The target is a PHP domain protein from Eubacteriales.

Target sequence: MEFFADYHTHTVYSDGGGTIEENARAAKEKGLEVLGITDHGPANIGVGVKNADTYLEIKEEIEAVRLKIPELKILCGAEANITGLDGAIDIPDNIVRKLDFLIVGLHPFVWGKSPADFLSIVAGNQLAPVSQSIREKVKVNNTKALIECIYKHKVFCISHPGLKMPVDIEELSRHCAARDTALEINTGHKYNKHELVVKALPAGVNFVVNSDAHFPDTVGRLLDGRLVLDRFNVPVDRVTNAR

Starting nanobody, numbered sequentially along its chain: DVQLVESGGGLVQAGGSLRLSCAASGFTLSDYDMYWGRQAPGKGREWVSGISKSSRNTAYASSVKGRFTISRDNAKNTLYLQMNNLKPEDTALYYCVKLLGSTLTLRDKGAIDFYWGQGTQVTVSS

Modelled complex:
Amino acid sequence: MEFFADYHTHTVYSDGGGTIEENARAAKEKGLEVLGITDHGPANIGVGVKNADTYLEIKEEIEAVRLKIPELKILCGAEANITGLDGAIDIPDNIVRKLDFLIVGLHPFVWGKSPADFLSIVAGNQLAPVSQSIREKVKVNNTKALIECIYKHKVFCISHPGLKMPVDIEELSRHCAARDTALEINTGHKYNKHELVVKALPAGVNFVVNSDAHFPDTVGRLLDGRLVLDRFNVPVDRVTNAR
Amino acid sequence: DVQLVESGGGLVQAGGSLRLSCAASGFTLSDYDMYWGRQAPGKGREWVSGISKSSRNTAYASSVKGRFTISRDNAKNTLYLQMNNLKPEDTALYYCVKLLGSTLTLRDKGAIDFYWGQGTQVTVSS
Repeated sequence: MEFFADYHTHTVYSDGGGTIEENARAAKEKGLEVLGITDHGPANIGVGVKNADTYLEIKEEIEAVRLKIPELKILCGAEANITGLDGAIDIPDNIVRKLDFLIVGLHPFVWGKSPADFLSIVAGNQLAPVSQSIREKVKVNNTKALIECIYKHKVFCISHPGLKMPVDIEELSRHCAARDTALEINTGHKYNKHELVVKALPAGVNFVVNSDAHFPDTVGRLLDGRLVLDRFNVPVDRVTNAR
Repeated sequence: DVQLVESGGGLVQAGGSLRLSCAASGFTLSDYDMYWGRQAPGKGREWVSGISKSSRNTAYASSVKGRFTISRDNAKNTLYLQMNNLKPEDTALYYCVKLLGSTLTLRDKGAIDFYWGQGTQVTVSS
């Protein structure tokens, strides 16, 4: 299978090292047809965009870059953060409606929408390795938060599910399949992608392979995702960005 | 029934000017990013200029920047290219180009494709 898109990249607007134009030129050099610009939401401590209105600036810059590279579809998205156990995210609805698509993820260092949510997300996930009882409670809460989110919003994919944040992949996959939300196979991080695929495949959920590029030279580096998908004989029609 | 009809080409001396027009029909011009492309003899097609649907952004190939100006008149559903200080290397068939499909969205999977008009010949003599 061949990938025609990379929907998950970062720029200098959050914690990436390149501009939108630099990422776009790298995508074109790799032969991609579609590129997503998905900088971190503002609640991501130390690395998020300045505020939610930053996505309006990103959208305008994409418009200018698109004219320079007409053959490349450049989409304005966001990597939104879960900020509460009720599935709340750090991008208000009026901004979400102006995006081309939304990626949602669990990140360990995020301002919660309340002090209680902050403690549940940050402290709970930091303590999960200490106790099996805590790990199981955190897994239930993380999974519930993601499921609540995908029923509140049209979510394109869940970013790197299972990376450092325990999640019930089998349960999440059933709800993602029902909501037409993909599970990301992320090539920018080392984690158990085999377990993700094995647990998700029976639910009929789709996968998407993204780089999570923080520099232009890593845009479109999707080989590790292809290797995992080939190993488990995942059909090409179960992969959103493959043909 | 999308149609793009280019006009305003011709023979011109180096240093001269031409204004190309593109009459669009079958769609509303202001809903789309629009482009000029060209093809010189024995060469592939290349992008010359683009204008966003909002008209807030324009882009130019480095070889024409400062000499060419893209514009549109949405009331006339017409795209323009003002070409000044023409050079022999500007000799080409010039095309008005529209994006195929409705918009650049996640729902439009696959490669971007373009509708190219029939073109208007520009010949610049030395």

All structures and effects described here are computed predictions, unverified by experiment.

The binder's Tyr35, in CDR1, rests against the target's Leu67 and Pro70, while its CDR3 residue Ala111 grazes the target's Glu33. Is the Tyr35→Trp + Ala111→Asp mutant predicted to bind more strongly than the working design, which for now is the starting nanobody?

Prediction: No, far more weakly, and the model cannot place it reliably on the target. Tryptophan may be too bulky, or aspartate may repel Glu33, but the two effects cannot be separated. Neither substitution is kept.

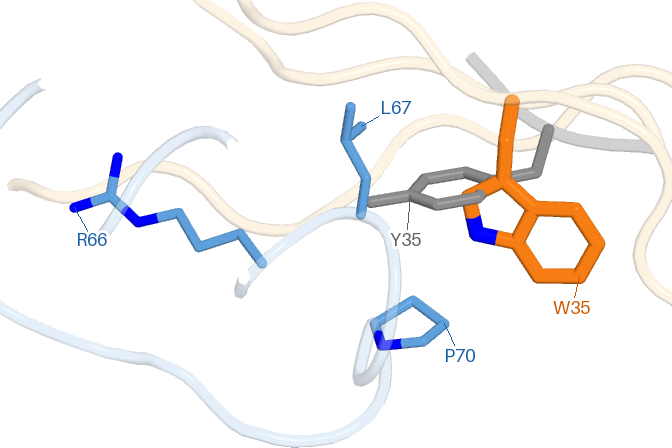
Tyr35→Trp near the target's Arg66, Leu67 and Pro70, with the old side chain gray, the new one orange and target residues blue. Only one of the repeated predictions is pictured each time, with dashes for its possible hydrogen bonds; the discussion ignores those that don't recur across predictions.

The binder's Thr58, in CDR2, just brushes the target's Leu67. Imagine a mutant that differs only by Thr58→Gln. How would its predicted affinity compare?

Prediction: Roughly unchanged. Glutamine also skims Leu67, suggesting a peripheral position, although the binder's Leu104 loses contact with the target's Lys73. Thr58 stays.

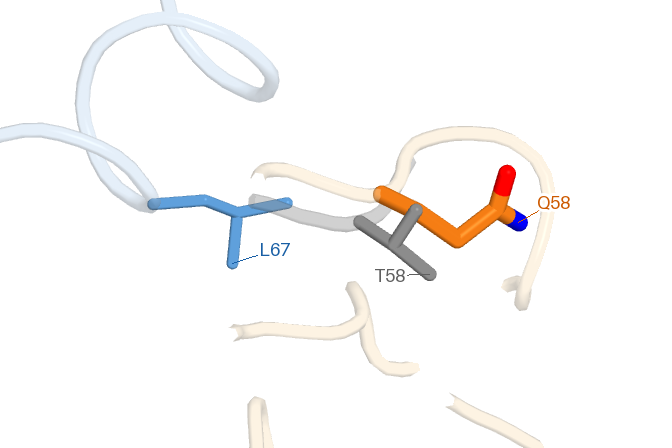
Thr58→Gln beside the target's Leu67.

The binder's Phe114, in CDR3, lies against Pro70 and Glu71 in a target loop. Should I expect Phe114→Tyr to leave binding intact, or change it?

Prediction: Change it, for the better. Tyr114 no longer leans on Glu71, but stays against Pro70 and hydrogen-bonds to its backbone. The binder's Thr103 also gains a backbone hydrogen bond with the target's Lys73. The added hydroxyl probably supplies a polar anchor while the ring still covers the proline. Tyr114 enters the working design.

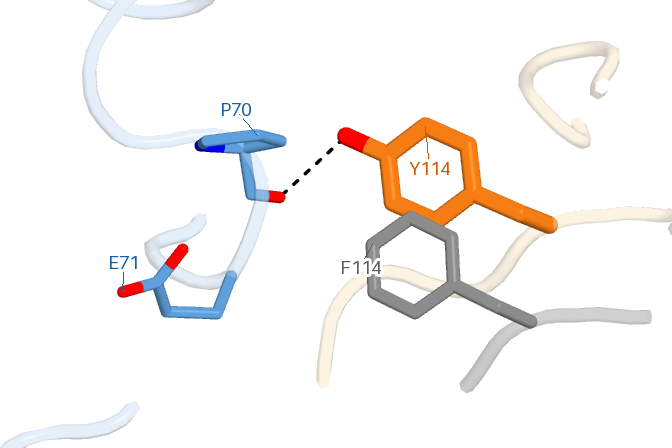
Phe114→Tyr with the target's Pro70 and Glu71.

The binder's Ile112, also in CDR3, sits against the target's Glu71, Leu72 and Lys73. Which better describes the Ile112→Pro mutant in the model: a stronger binder than the working design, or a weaker one?

Prediction: A stronger binder. Proline touches the same residues, and a salt bridge between the binder's Asp33 and the target's Arg66 disappears, so the contacts do not explain the gain. Proline restricts the backbone and may hold CDR3 in a suitable shape. Pro112 is carried forward.

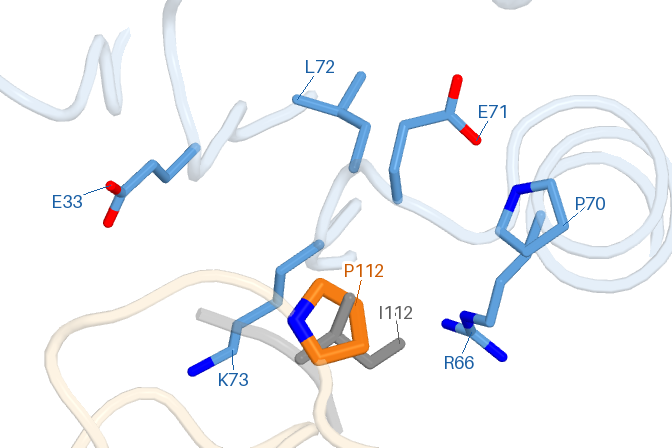
Ile112→Pro with the target's Glu71, Leu72, Lys73 and their neighbors.

The binder's Leu106, in CDR3, nestles among the target's Tyr7, Leu75, Phe101 and Phe156. Is the Leu106→Ile mutant predicted to be a stronger binder than the working design?

Prediction: No, about equivalent. Isoleucine reaches the same residues, so this hydrophobic patch seems to accept either branching pattern in a side chain of this size. Leu106 stays.

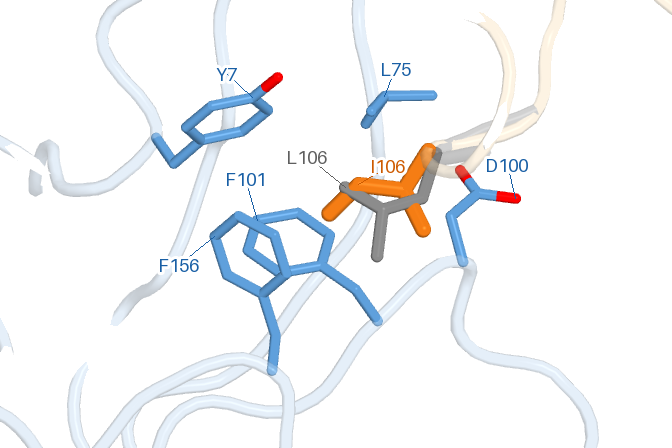
Leu106→Ile among the target's Tyr7, Leu75, Asp100, Phe101 and Phe156.

In the binder's CDR2, Ser52 lightly touches Leu67 of a target helix, and Ala59 rests on Leu67 and Lys68. Imagine a mutant carrying Ser52→Ile + Ala59→Leu. How would its modelled affinity compare?

Prediction: Much lower. The binder shifts, putting Ile52 against the target's Glu63 and Leu59 against Glu63 and Ala64. Its Asp33 leaves the target's Leu67, its Tyr35 leaves Pro70, and its Arg56 loses a salt bridge with Glu60. One or both larger side chains probably crowd the helix. Both are discarded.

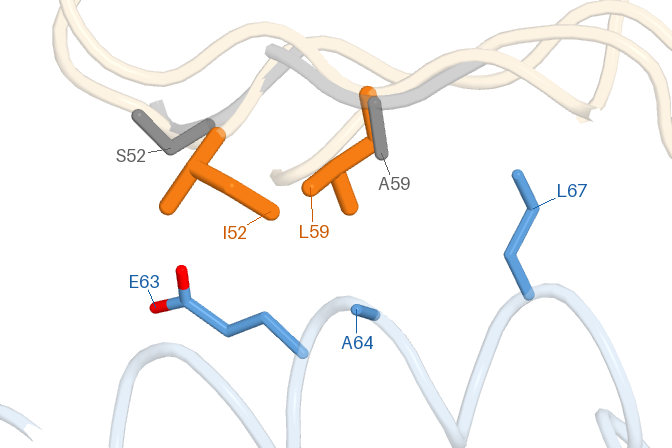
Ser52→Ile + Ala59→Leu near the target's Glu63, Ala64 and Leu67, with the old binder laid onto the new pose.

The binder's Asn57, in CDR2, hydrogen-bonds to the target's Glu60 and touches Ala64. Should I expect Asn57→His to leave binding intact, or change it?

Prediction: Leave it intact. Histidine preserves the hydrogen bond and lies against Glu60, Glu63 and Ala64, while the binder's Arg56 gains a salt bridge with the target's Glu63. Either polar side chain seems to suit this acidic surface, and the extra contacts bring no clear benefit. The working design retains Asn57.

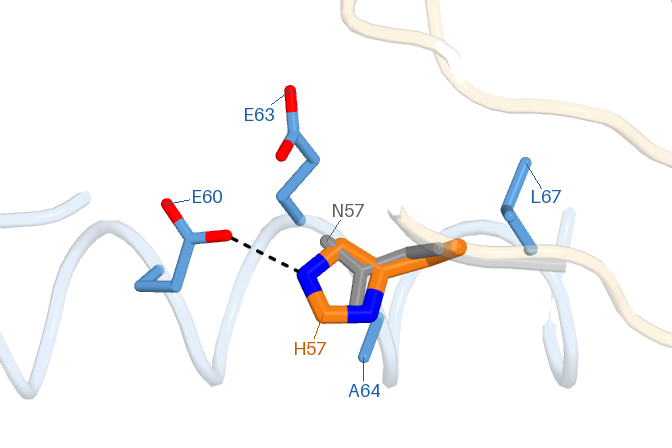
Asn57→His with the target's Glu60, Glu63, Ala64 and Leu67.

The binder's Arg56, in CDR2, forms a salt bridge with the target's Glu60. Which better describes the Arg56→Lys mutant in the model: a stronger binder or a weaker one?

Prediction: Neither; it binds about equally. Lysine only grazes Glu60, and the binder's Asn57 loses its hydrogen bond to that residue. These links may contribute little, or keeping a positive charge nearby may be enough. Arg56 stays.

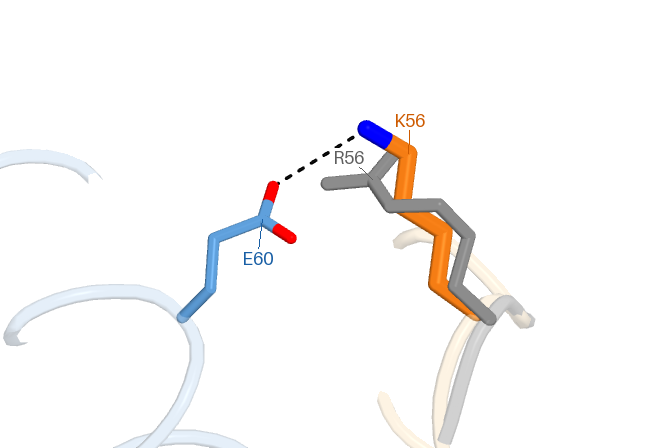
Arg56→Lys beside the target's Glu60.

The binder's Tyr114 covers the target's Pro70 and hydrogen-bonds to its backbone. Is the Tyr114→Glu mutant predicted to bind more strongly than the working design?

Prediction: No, far more weakly, with no dependable bound arrangement. Glutamate lacks the ring that both phenylalanine and tyrosine lay against Pro70, and its charge may be unwelcome near the target's Glu71. Tyr114 stays.

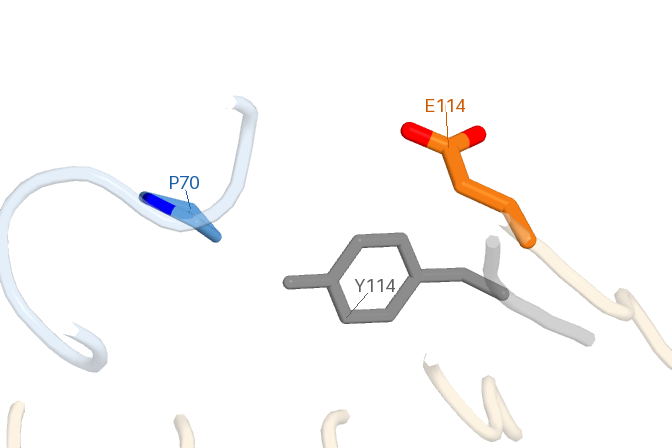
Tyr114→Glu beside the target's Pro70.

The binder's Tyr35 contacts the target's Leu67 and Pro70, and its CDR3 residue Thr105 makes a backbone hydrogen bond with the target's Lys73. Imagine a mutant carrying Tyr35→Ile + Thr105→Asp. How would its predicted affinity compare?

Prediction: Much lower, and its position on the target is uncertain. Isoleucine may fit less well than tyrosine, or aspartate may disturb CDR3. Both replacements of Tyr35 have come with another substitution, so its importance is plausible but unproven. Neither change is kept.

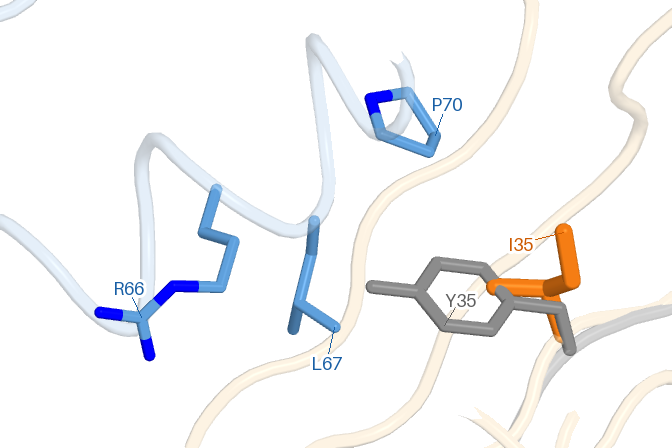
Tyr35→Ile near the target's Arg66, Leu67 and Pro70, with the mutant laid onto the earlier design's pose.

The binder's Gly110, in CDR3, makes a backbone hydrogen bond with Lys73 on a target strand. Should I expect Gly110→Gln to leave binding intact, or change it?

Prediction: Change it, for the worse. That bond vanishes, and glutamine only skims the target's Glu33, Val34 and Lys73. The binder's Asp108 also loses its salt bridge with Lys73. Glycine's small size and backbone freedom probably let the loop approach closely. Gly110 stays.

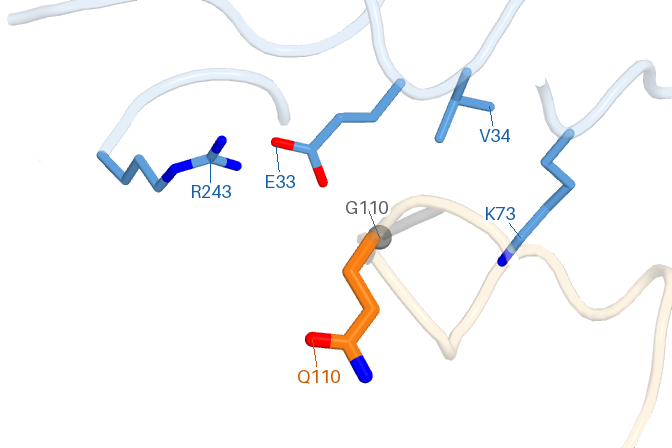
Gly110→Gln with the target's Glu33, Val34, Lys73 and Arg243.

The binder's Asp113, in CDR3, has no lasting contact with the target. Which better describes the Asp113→Glu mutant in the model: a stronger binder or a weaker one?

Prediction: Neither; it is about equivalent. Glutamate keeps the charge and likewise finds no consistent partner. The salt bridge between the binder's Asp33 and the target's Arg66 returns without evident benefit. Asp113 stays.

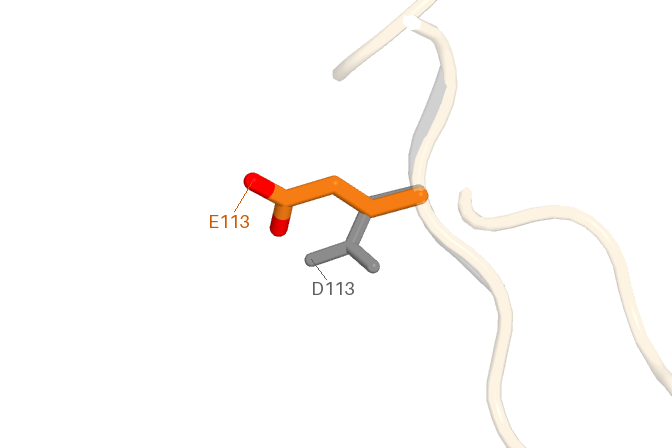
Asp113→Glu, with no target residue close enough to be drawn.

Consider the binder's Gly110 again, with its backbone hydrogen bond to the target's Lys73. Is the Gly110→Asp mutant predicted to be a stronger binder than the working design?

Prediction: No, much weaker. Aspartate forms a salt bridge with the target's Arg243 but sits near the like-charged Glu33. Although the binder's Leu104 regains contact with Lys73, both the backbone bond at position 110 and the salt bridge from the binder's Asp108 are lost. As with glutamine, a side chain seems to disrupt the loop's fit, and repulsion may add to the cost. Gly110 stays.

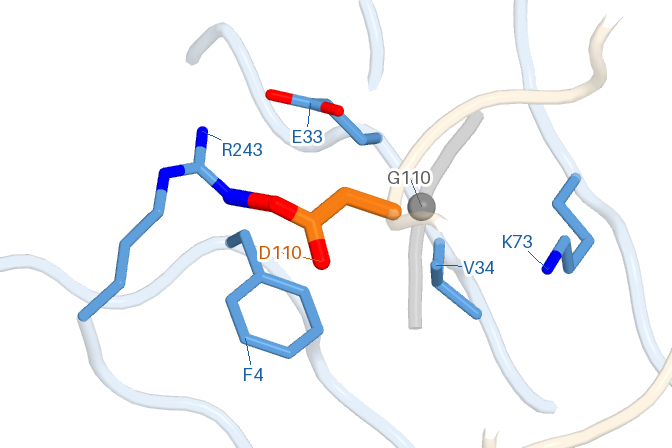
Gly110→Asp with the target's Phe4, Glu33, Val34, Lys73 and Arg243.

The binder's Asn57 hydrogen-bonds to the target's Glu60 and touches Ala64, while its CDR3 residue Arg107 has no persistent target contact. Imagine a mutant carrying Asn57→His + Arg107→Glu. How would its predicted affinity compare?

Prediction: Higher. His57 again bonds to Glu60 and lies against Glu60, Glu63 and Ala64, and the binder's Arg56 again gains a salt bridge with Glu63. Since His57 alone made little difference, Glu107 appears to supply the gain, by itself or together with histidine. It makes no stable target contact, so the reason is unclear, though longer-range electrostatics could contribute. Both substitutions enter the working design.

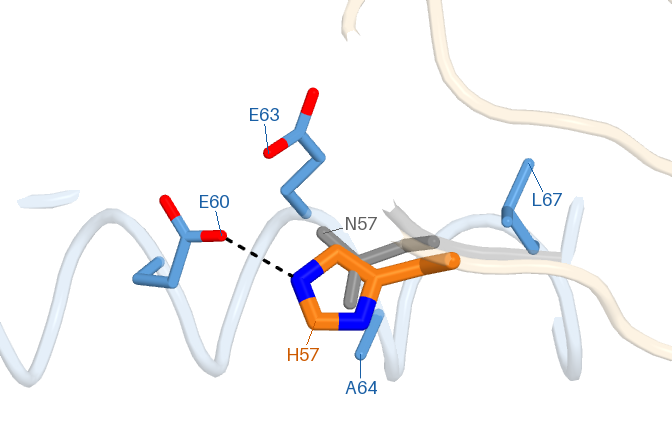
Asn57→His with the target's Glu60, Glu63, Ala64 and Leu67.

The binder's Ala59 rests on the target's Leu67 and Lys68, and its Pro112 on Glu71, Leu72 and Lys73. Should I expect Ala59→Ser + Pro112→Tyr to leave binding intact, or change it?

Prediction: Change it, much for the worse. Ser59 keeps alanine's contacts and adds a hydrogen bond to the Leu67 backbone, while Tyr112 touches Leu72 and Lys73 but not Glu71. The target's Lys73 loses its backbone hydrogen bonds with the binder's Thr103 and Thr105, and its salt bridge with Asp108. This suggests that tyrosine rearranges CDR3, although neither substitution is tested alone. Both are discarded.

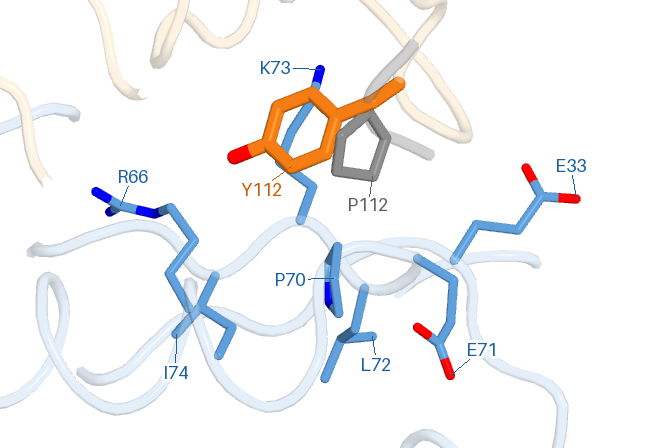
Pro112→Tyr with the target's Glu71, Leu72, Lys73 and their neighbors.

The best design overall carries Asn57→His + Arg107→Glu + Ile112→Pro + Phe114→Tyr. It is predicted to bind far better than the starting nanobody, and its interface is modelled with confidence.

Final sequence: DVQLVESGGGLVQAGGSLRLSCAASGFTLSDYDMYWGRQAPGKGREWVSGISKSSRHTAYASSVKGRFTISRDNAKNTLYLQMNNLKPEDTALYYCVKLLGSTLTLEDKGAPDYYWGQGTQVTVSS

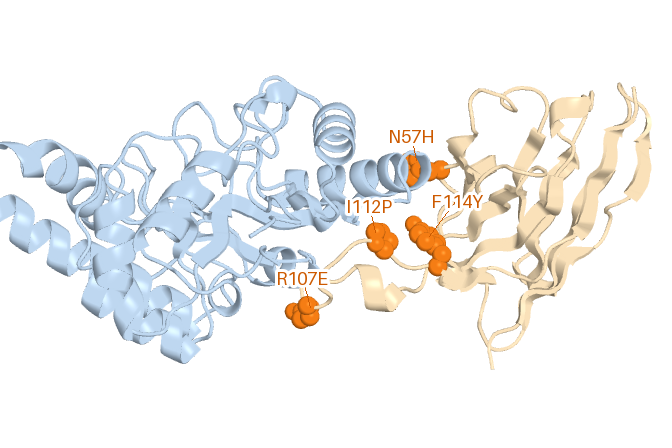
The whole final complex, with the target pale blue, the binder pale orange and side chains that differ from the start as orange spheres.

The predictions favor a CDR3 that fits closely around the target's Lys73, with backbone hydrogen bonds from the binder's Thr103, Thr105, Asp108 and Gly110 and a salt bridge from Asp108. They favor glycine at binder position 110, proline at 112, and tyrosine at 114 against the target's Pro70. Leucine or isoleucine at 106 suits the target's hydrophobic patch of Tyr7, Leu75, Phe101 and Phe156. Along the target helix, polar or positive side chains at 56 and 57 suit Glu60 and Glu63, and Glu107 is favored in combination with His57.

The clearest things to avoid are glutamine or aspartate at 110 and glutamate at 114. On the weaker evidence of paired substitutions, the predictions also favor keeping Tyr35 against the target's Leu67 and Pro70, keeping binder positions 52 and 59 small, and avoiding aspartate at 105 or 111 and tyrosine at 112.